# A nanobody against Endozoicomonas glutaredoxin

## How the starting design sits

The target is a glutaredoxin from Endozoicomonas, and the binder is a 123-residue nanobody. Every structure and effect on binding described here comes from computation, not experiment.

Target sequence: MFKLKTVMLFLLALFVYQKWDLINNYFNPPPDFSVQHGGKVILYSAEWCGYCKETRKLLEHQNIPFYEYDIEKSAEGFKQFKRLKGKGVPLVFIGGEVVRGYDPSQILRLANEH

Starting nanobody: QVQLQESGGGLVQAGGSLRVSCAASGRSVSEYAMAWFRQAPGKEREFLAAMASERFISYGDSVRGRFTISRDYAKNSVDLQLDGLRPEDTAVYYCAAGPRYSESDDPDRYDYWGQGTQVTVSS

Predicted structure:
């Protein structure tokens, strides 16, 4: 009895830990700034950012329409970046989700789902 | 190798309207993300509007609801309708073209520019 209840609680904790981003996103979805850009993907970038250039190239090569904010030049872009809890660039809003850092496989997955 | 020429600027009273036009030559406007910027003396260029397609249109916050971007395939042009004009809208208005799927409020993301057309709004 004790060992079975302990194992079930441990497995539940592992499940919550592994799925935490999904659970949190379901209850606290990020703000959807794409509505002001016709539903486009939004790329938050900076001029010095090499991975931002790679992300831009990916979006262009895949013919994925996007709107780009330079967070150092655009007051609106920086405000959105903070609202999305951005900590670094690139940051990509796609399919109602936020992709943090350079992650081409996640971008392609979310583009195909939407 | 697209060439852009703005027209339609002029002097207008506050509350009035103007339509500025960006005629493209060499290539079709449909091959680009087309944008409008403006620059007043002593200020940085300000993003006004961008259009990658009829479904993908963006506006700067200062002009949303007053300015309307559209395109005219017969004239191969991209137009900006300026309504509710104010003295602070006085500037040189520039048309720009960049990669079709990558709109931006950053002027450095646009490869081709027109010479600009002056819009002056009097009190």
């Amino acid at each position: 009895m004790f060992k079975l209840k302990t194992v079930m609680l441990f497995l539940l904790a592992l499940f919550v830990y592994q799925k935490w981003d999904l659970i949190n996103n379901y209850f606290n979805p990020p703000p959807d700034f794409s509505v002001q850009h016709g539903g486009k993907v939004i790329l938050y970038s900076a001029e010095w950012c090499g991975y931002c250039k790679e992300t831009r190239k990916l979006l262009e090569h895949q013919n994925i329409p996007f709107y780009e904010y330079d967070i150092e030049k655009s007051a609106e872009g920086f405000k959105q970046f903070k609202r999305l809890k951005g900590k670094g660039v690139p940051l990509v809003f796609i399919g109602g989700e936020v992709v943090r850092g350079y992650d081409p496989s996640q971008i392609l997955r979310l583009a195909n789902e939407h | 190798q697209v060439q852009l020429q703005e027209s339609g600027g002029g002097l207008v009273q506050a509350g009035g309207s103007l339509r500025v036009s960006c005629a493209a030559s060499g290539r079709s406007v449909s091959e680009y993300a087309m944008a409008w910027f403006r620059q007043a003396p002593g200020k940085e260029r300000e993003f006004l509007a961008a259009m990658a397609s009829e479904r993908f249109i963006s506006y700067g916050d200062s002009v949303r609801g007053r300015f309307t971007i559209s395109r005219d395939y017969a004239k191969n042009s991209v137009d900006l309708q300026l309504d509710g004009l104010r003295p602070e809208d006085t500037a040189v208005y520039y048309c720009a073209a960049g990669p079709r799927y990558s709109e931006s409020d950053d002027p450095d993301r646009y490869d081709y520019w027109g010479q600009g057309t002056q819009v002056t709004v009097s009190s």

Residues are numbered sequentially along each chain, without an antibody numbering scheme.

The binder's CDR3 loop lies along the target strand from Phe66 to Asp70. Binder Tyr101 and Glu103 pair backbone to backbone with this strand, and Ser104 and Asp105 add hydrogen bonds. In CDR2, binder Phe56 and Ser58 meet the neighbouring patch around target His37, Lys40 and Pro65.

Each step makes several swaps in the template, the best design so far, and is compared with it.

## CDR2 and the middle of CDR3

Binder Phe56 rests on target Gly38, Lys40 and Pro65. Binder Asp105 contacts target Tyr67, Tyr69 and Ser74, while Asp108 forms a salt bridge with target Lys73. Is F56E + D105K + D108Q predicted to weaken or strengthen the association?

It weakens it, and no reliable pose emerges. Losing a packing ring, reversing a charge and removing a salt bridge could each contribute.

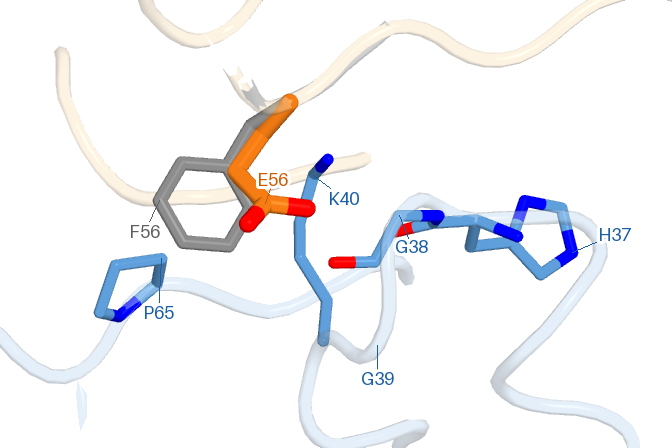
F56E overlaid on the template's pose near target Gly38, Lys40 and Pro65, with the old side chain gray, the new one orange and target residues blue. Dashes in these pictures mark polar contacts in a single prediction; the discussion ignores those that don't recur across predictions.

Is F56M + D105N, which changes the same ring and the aspartate beside target Tyr67, a predicted help, a hindrance or neither?

A hindrance, again without a settled pose. Methionine is hydrophobic and asparagine keeps aspartate's shape, so the flat ring or the negative charge may matter.

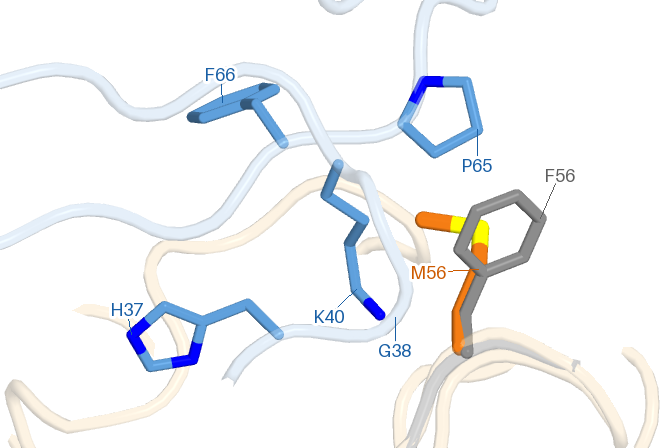
F56M overlaid on the template's pose near target His37, Lys40 and Pro65.

Binder Ser58 hydrogen-bonds to target His37 and touches Tyr67. Binder Glu103 also touches that tyrosine and forms a salt bridge with target Lys40. Would S58Y + E103Y be expected to raise or lower binding?

Raise it, most likely, and this becomes the template. Binder Tyr58 lies against target Gln36, His37 and Tyr67. Binder Tyr103 keeps the strand pairing, hydrogen-bonds to the backbone of target His37 and packs against His37, Phe66 and Tyr67. The added packing may outweigh two lost salt bridges, the one to target Lys40 and another between binder Arg109 and target Glu68.

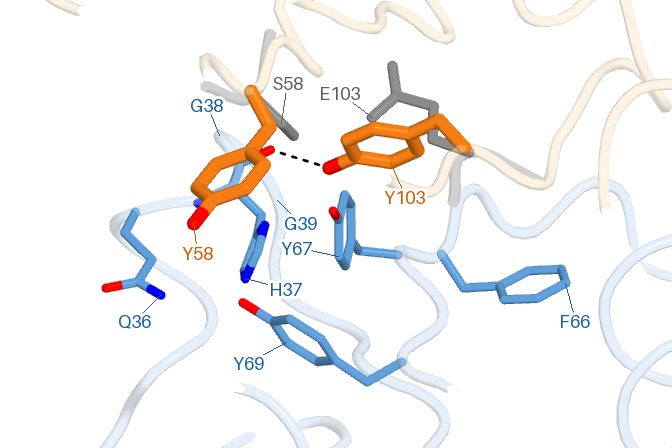
S58Y + E103Y beside target Gln36, His37, Phe66 and Tyr67.

## The approach to the target strand

Binder Tyr101 now hydrogen-bonds to target Asn63, packs along Asn63 to Pro65 and pairs with the Phe66 backbone. Binder Asp111 has no lasting contact. What is the predicted impact of Y101R + D111E?

Binding strength drops sharply, and the pose becomes uncertain. Since position 111 lies outside the interface, the likelier cause is a flexible, charged arginine replacing the ring.

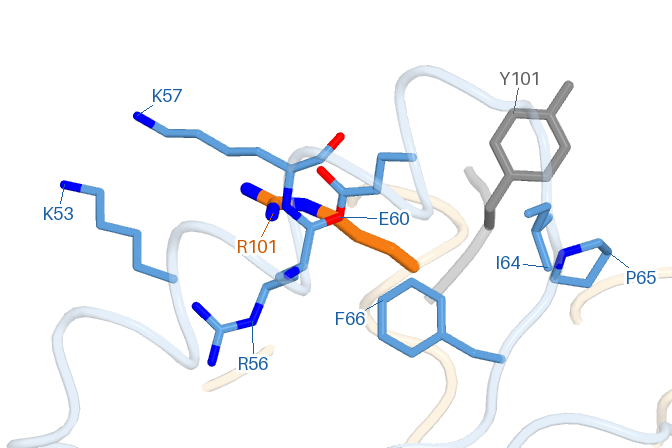
Y101R overlaid on the template's pose near target Arg56, Glu60 and Phe66.

Binder Phe56 now covers target Gly38, Gly39 and Pro65, and Tyr101 shares that proline. With F56K + Y101R, would modelled binding get stronger?

No, it would weaken greatly, with no dependable pose. Long, charged chains probably cover glycine and proline less well than flat rings do.

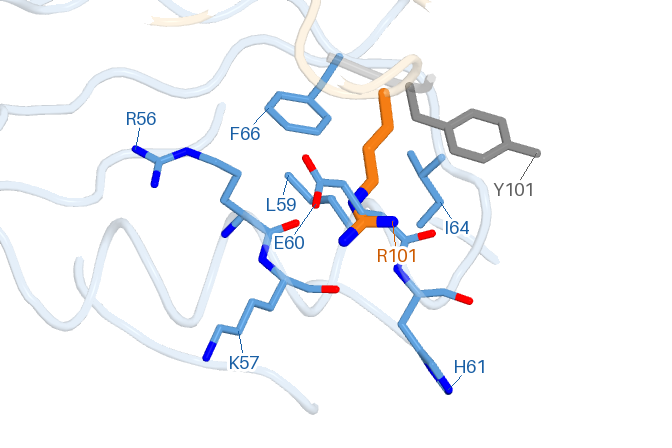
Y101R overlaid on the template's pose near target Glu60, Ile64 and Phe66.

Binder Tyr103 fills the space by target His37, Phe66 and Tyr67, and binder Asp106 forms a salt bridge with target Lys73 near Asp70. Is Y103S + D106L predicted to weaken or strengthen the association?

It weakens it severely, leaving the placement unclear. Serine offers little packing surface, and leucine may suit a charged neighbourhood poorly.

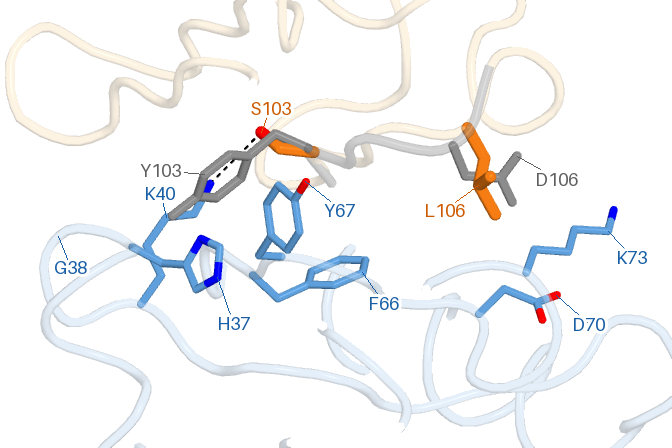
Y103S + D106L near target His37, Tyr67, Asp70 and Lys73.

Binder Arg55 grazes target Gly38, Phe56 covers that glycine and Pro65, and binder Ser102 touches target Phe66. Is R55E + F56N + S102G a predicted help or hindrance?

A major hindrance, with no convincing pose. Asparagine gives up the ring and glycine may loosen the loop, though the charge reversal could also count.

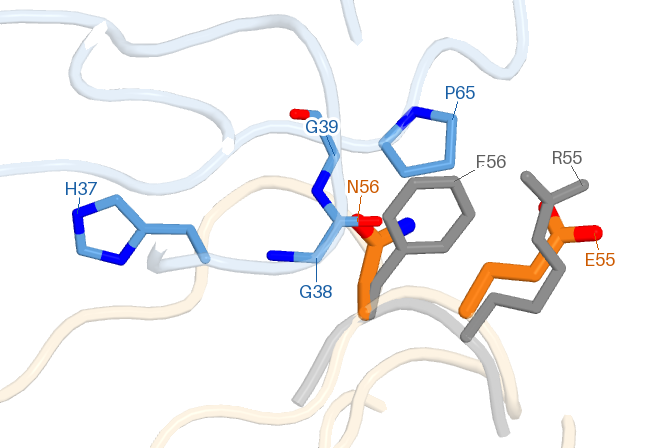
R55E + F56N overlaid on the template's pose near target Gly38, Gly39 and Pro65.

## Around target His37 and Tyr67

Binder Tyr58 and Tyr103 both lean on target His37 and Tyr67. Would Y58I + Y103F be expected to raise or lower binding?

Lower it, and by a lot, with no trustworthy pose. Phenylalanine lacks the hydroxyl that can bond to the backbone of target His37, but branched isoleucine at 58 could equally be responsible.

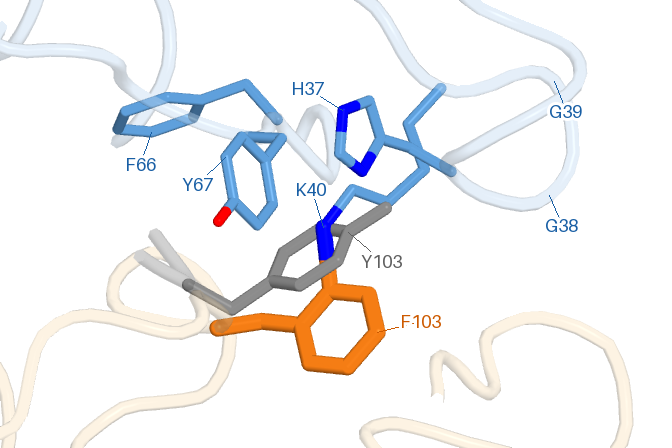
Y103F beside target His37, Phe66 and Tyr67.

Binder Ser104 hydrogen-bonds to the backbone of target Glu68, and the backbone of binder Asp105 bonds to target Tyr67. What is the predicted impact of S104A + D105S?

Binding strength falls steeply, and no clear pose remains. Alanine has no hydroxyl to offer the strand, and serine removes the charge at 105, so either may be the cause.

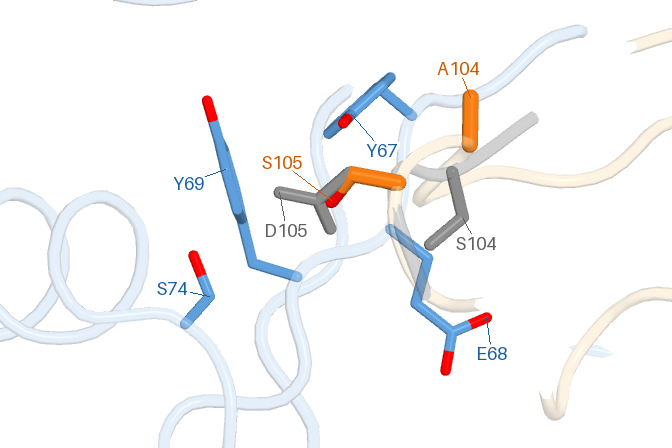
S104A + D105S overlaid on the template's pose near target Tyr67, Glu68 and Ser74.

Binder Tyr58 packs against target Gln36, His37 and Tyr67, while Ser104 holds the target strand at Glu68. With Y58F + S104G, would modelled binding get stronger?

No, it would become much weaker, with an unresolved pose. Position 58 keeps its ring, so suspicion falls again on losing the hydroxyl of Ser104.

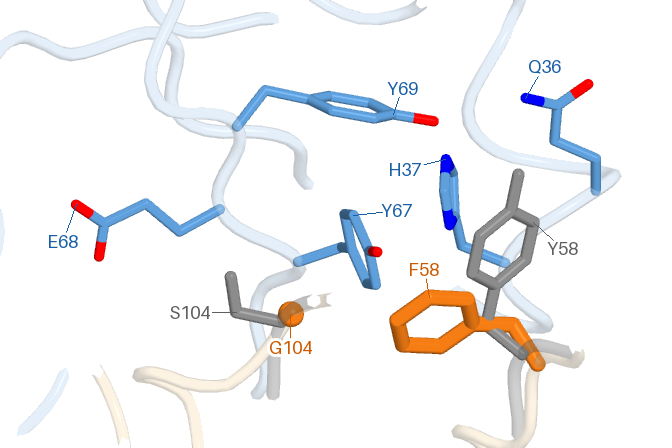
Y58F + S104G overlaid on the template's pose near target His37, Tyr67 and Glu68.

Binder Tyr103 and Asp105 both sit against target Tyr67. Is Y103N + D105G predicted to weaken or strengthen the association?

It weakens it greatly, and the binder finds no firm placement. Both replacements are smaller and probably leave that target ring less covered.

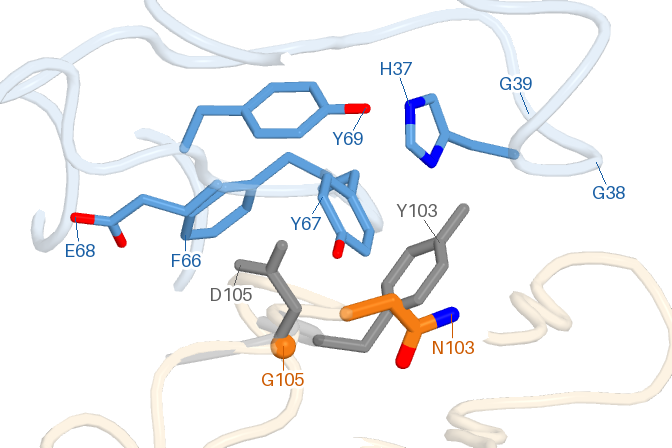
Y103N + D105G overlaid on the template's pose near target His37, Phe66 and Tyr67.

Binder Tyr101 bonds to target Asn63 and packs along Ile64 and Pro65, while Asp105 rests on target Tyr67. Is Y101L + D105N a predicted help or hindrance?

A hindrance, although a pose survives and both residues keep their backbone hydrogen bonds. Binder Leu101 loses the bond to target Asn63 and the contact with Ile64, and binder Asn105 no longer packs against target Tyr67. This suggests that side chains add grip beyond the backbone pairing.

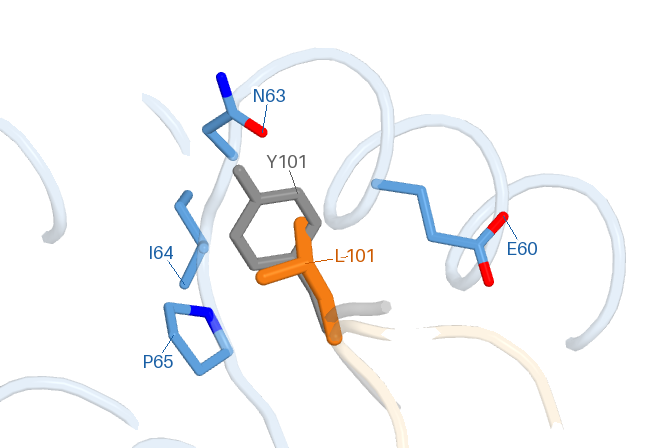
Y101L beside target Asn63, Ile64 and Pro65.

Binder Tyr58 and Asp105 share target Tyr67, with Tyr58 also reaching target Gln36 and His37. Would Y58H + D105V be expected to raise or lower binding?

Lower it substantially, with no credible pose. Valine's branching may strain the loop at 105, but histidine's share cannot be separated out.

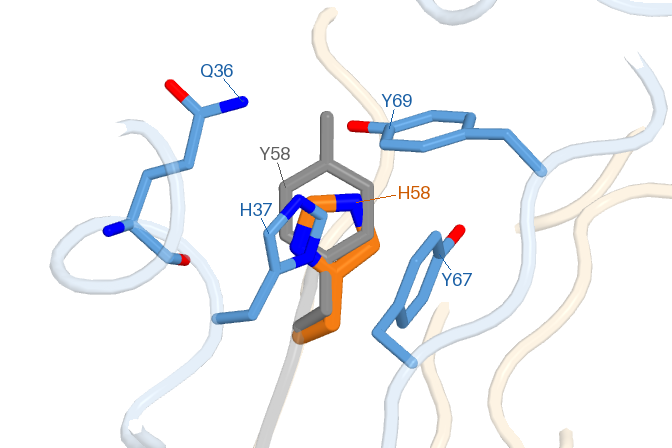
Y58H overlaid on the template's pose near target Gln36, His37 and Tyr67.

## CDR3 along the strand and its flanks

Binder Ser102 touches target Phe66, and Tyr103 packs against His37, Phe66 and Tyr67 on the target. What is the predicted impact of S102T + Y103K?

Binding strength decreases sharply, and the pose is in doubt. Lysine may be repelled by nearby target Lys40, and threonine may crowd the strand.

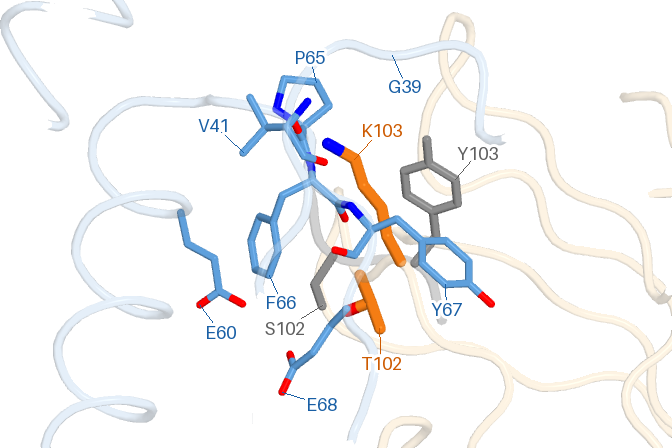
S102T + Y103K overlaid on the template's pose near target Phe66, Tyr67 and Glu68.

Binder Tyr101 and Tyr103 both pair with the backbone of target Phe66 and pack on either side of it. With Y101D + Y103T, would modelled binding get stronger?

No, it would weaken drastically, with no stable placement. Short polar side chains probably lose much of that packing, and aspartate brings negative charge near target Glu60.

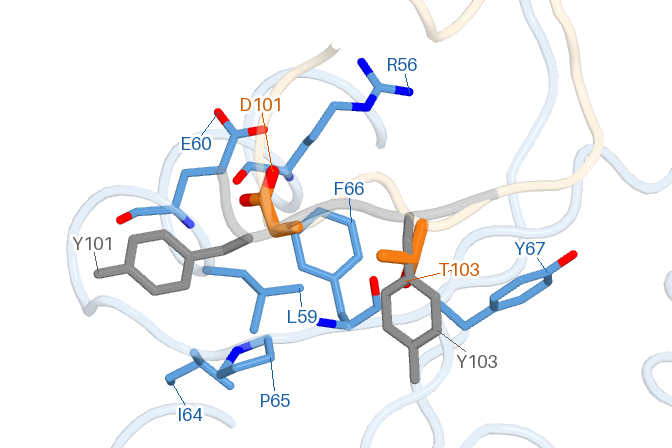
Y101D + Y103T overlaid on the template's pose near target Glu60, Pro65 and Phe66.

Binder Pro99 only brushes target Glu60, while Tyr103 bonds to the backbone of target His37 and packs against Phe66 and Tyr67. Is P99S + Y103L predicted to weaken or strengthen the association?

It strengthens it, and both swaps enter the template. Binder Ser99 hydrogen-bonds to target Glu60. Binder Leu103 gives up target His37 but keeps the strand pairing and the packing against Tyr67. Binder Phe56 trades target Gly38 and Gly39 for Lys40 and Phe66, and binder Arg55 gains a backbone hydrogen bond with that lysine. Leucine may leave CDR2 room to settle, though the new serine bond could also explain the gain.

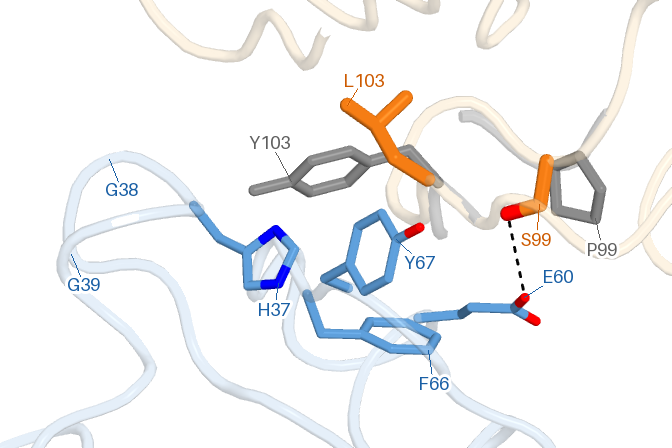
P99S + Y103L beside target His37, Glu60, Phe66 and Tyr67.

Binder Tyr58 packs against target Gln36, His37 and Tyr67, and Arg100 has no persistent contact. Binder Asp106 pairs with target Lys73 but lies near the like charge of Asp70. Is Y58S + R100K + D106N a predicted help or hindrance?

A large help, and all three join the template. Binder Ser58 regains its hydrogen bond to target His37 and still touches Tyr67, while binder Asp105 gains packing against target Tyr69. Binder Lys100 makes no steady contact, and Asn106 just skims target Asp70 and Lys73. Relief of charge repulsion may outweigh the lost salt bridge, but these modest changes do not fully explain so large a gain.

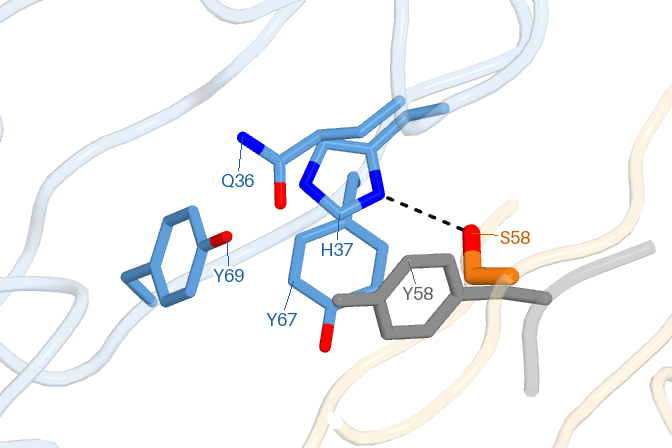
Y58S beside target Gln36, His37 and Tyr67.

Binder Ser99 now only grazes target Glu60, and Leu103 pairs with the strand while resting on target Tyr67. Would S99V + L103S be expected to raise or lower binding?

Lower it heavily, with no reliable pose. Serine at 103 again accompanies a large loss, which suggests it is too small, though valine may contribute.

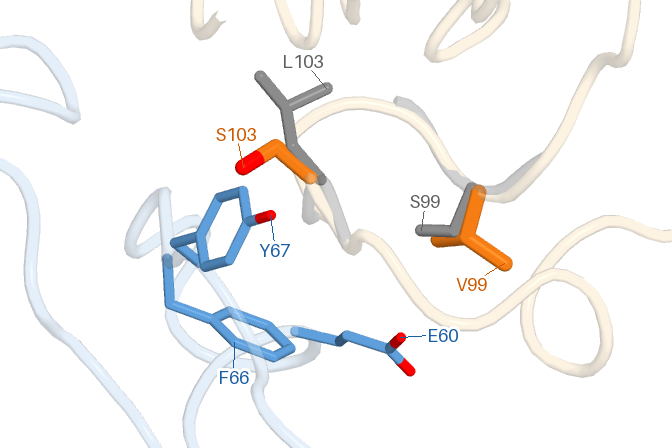
S99V + L103S overlaid on the template's pose near target Glu60, Phe66 and Tyr67.

Binder Arg55 has a backbone hydrogen bond with target Lys40, and binder Phe56 touches target His37, Lys40 and Pro65 through Tyr67. Binder Asn106 lies lightly by target Asp70 and Lys73. What is the predicted impact of R55K + F56L + N106M?

Binding strength decreases greatly, and the pose is uncertain. Leucine probably cannot span the patch that the ring covers, and methionine may be misplaced among charges.

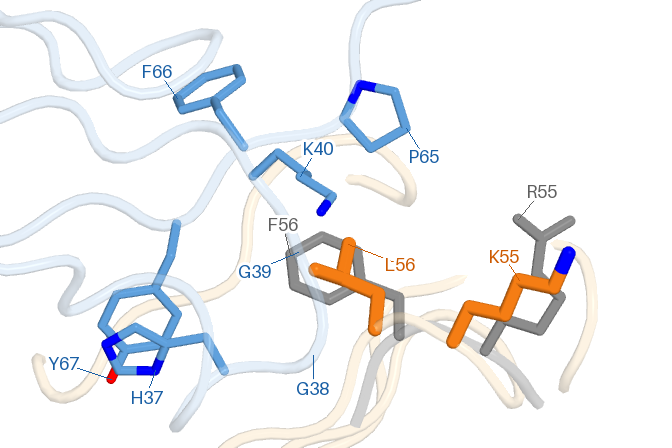
R55K + F56L beside target His37, Lys40, Pro65 and Tyr67.

## The whole interface

The best design carries P99S + R100K + Y103L + D106N, with position 58 back at its original serine. It has a confident modelled interface and is predicted to bind far better than the start.

Final nanobody: QVQLQESGGGLVQAGGSLRVSCAASGRSVSEYAMAWFRQAPGKEREFLAAMASERFISYGDSVRGRFTISRDYAKNSVDLQLDGLRPEDTAVYYCAAGSKYSLSDNPDRYDYWGQGTQVTVSS

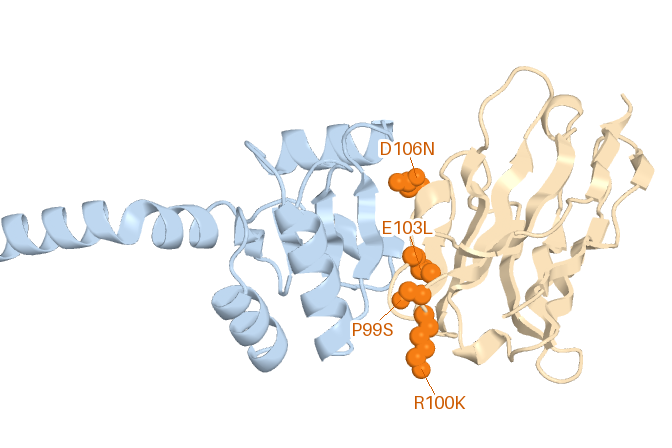
The final complex, with the target pale blue, the binder pale orange and side chains that differ from the start as orange spheres.

No swap was tested alone, so preferences at single positions are inferences. The predictions favor a CDR3 that pairs with the backbone of target Phe66 and Glu68 through binder positions 101 and 103. They favor tyrosine at 101, to pack and bond at target Asn63, and a sizeable uncharged residue at 103 against target Tyr67. Leucine and tyrosine both feature in gains there, though phenylalanine, paired with Y58I, does not.

The predictions also favor keeping binder Ser102 against target Phe66, Ser104 bonded to the Glu68 backbone and Asp105 beside target Tyr67, Tyr69 and Ser74. In CDR2, they favor the ring of Phe56 over target Lys40 and Pro65, while serine suffices at 58 for bonding to target His37. At the edges, the best design has small or neutral polar residues at 99 and 106 and keeps the salt bridge from binder Asp108 to target Lys73.

What the predictions disfavor is replacing the rings at 56 or 101, putting a small polar residue or lysine at 103, changing 102, 104 or 105, and placing a hydrophobic side chain at 106.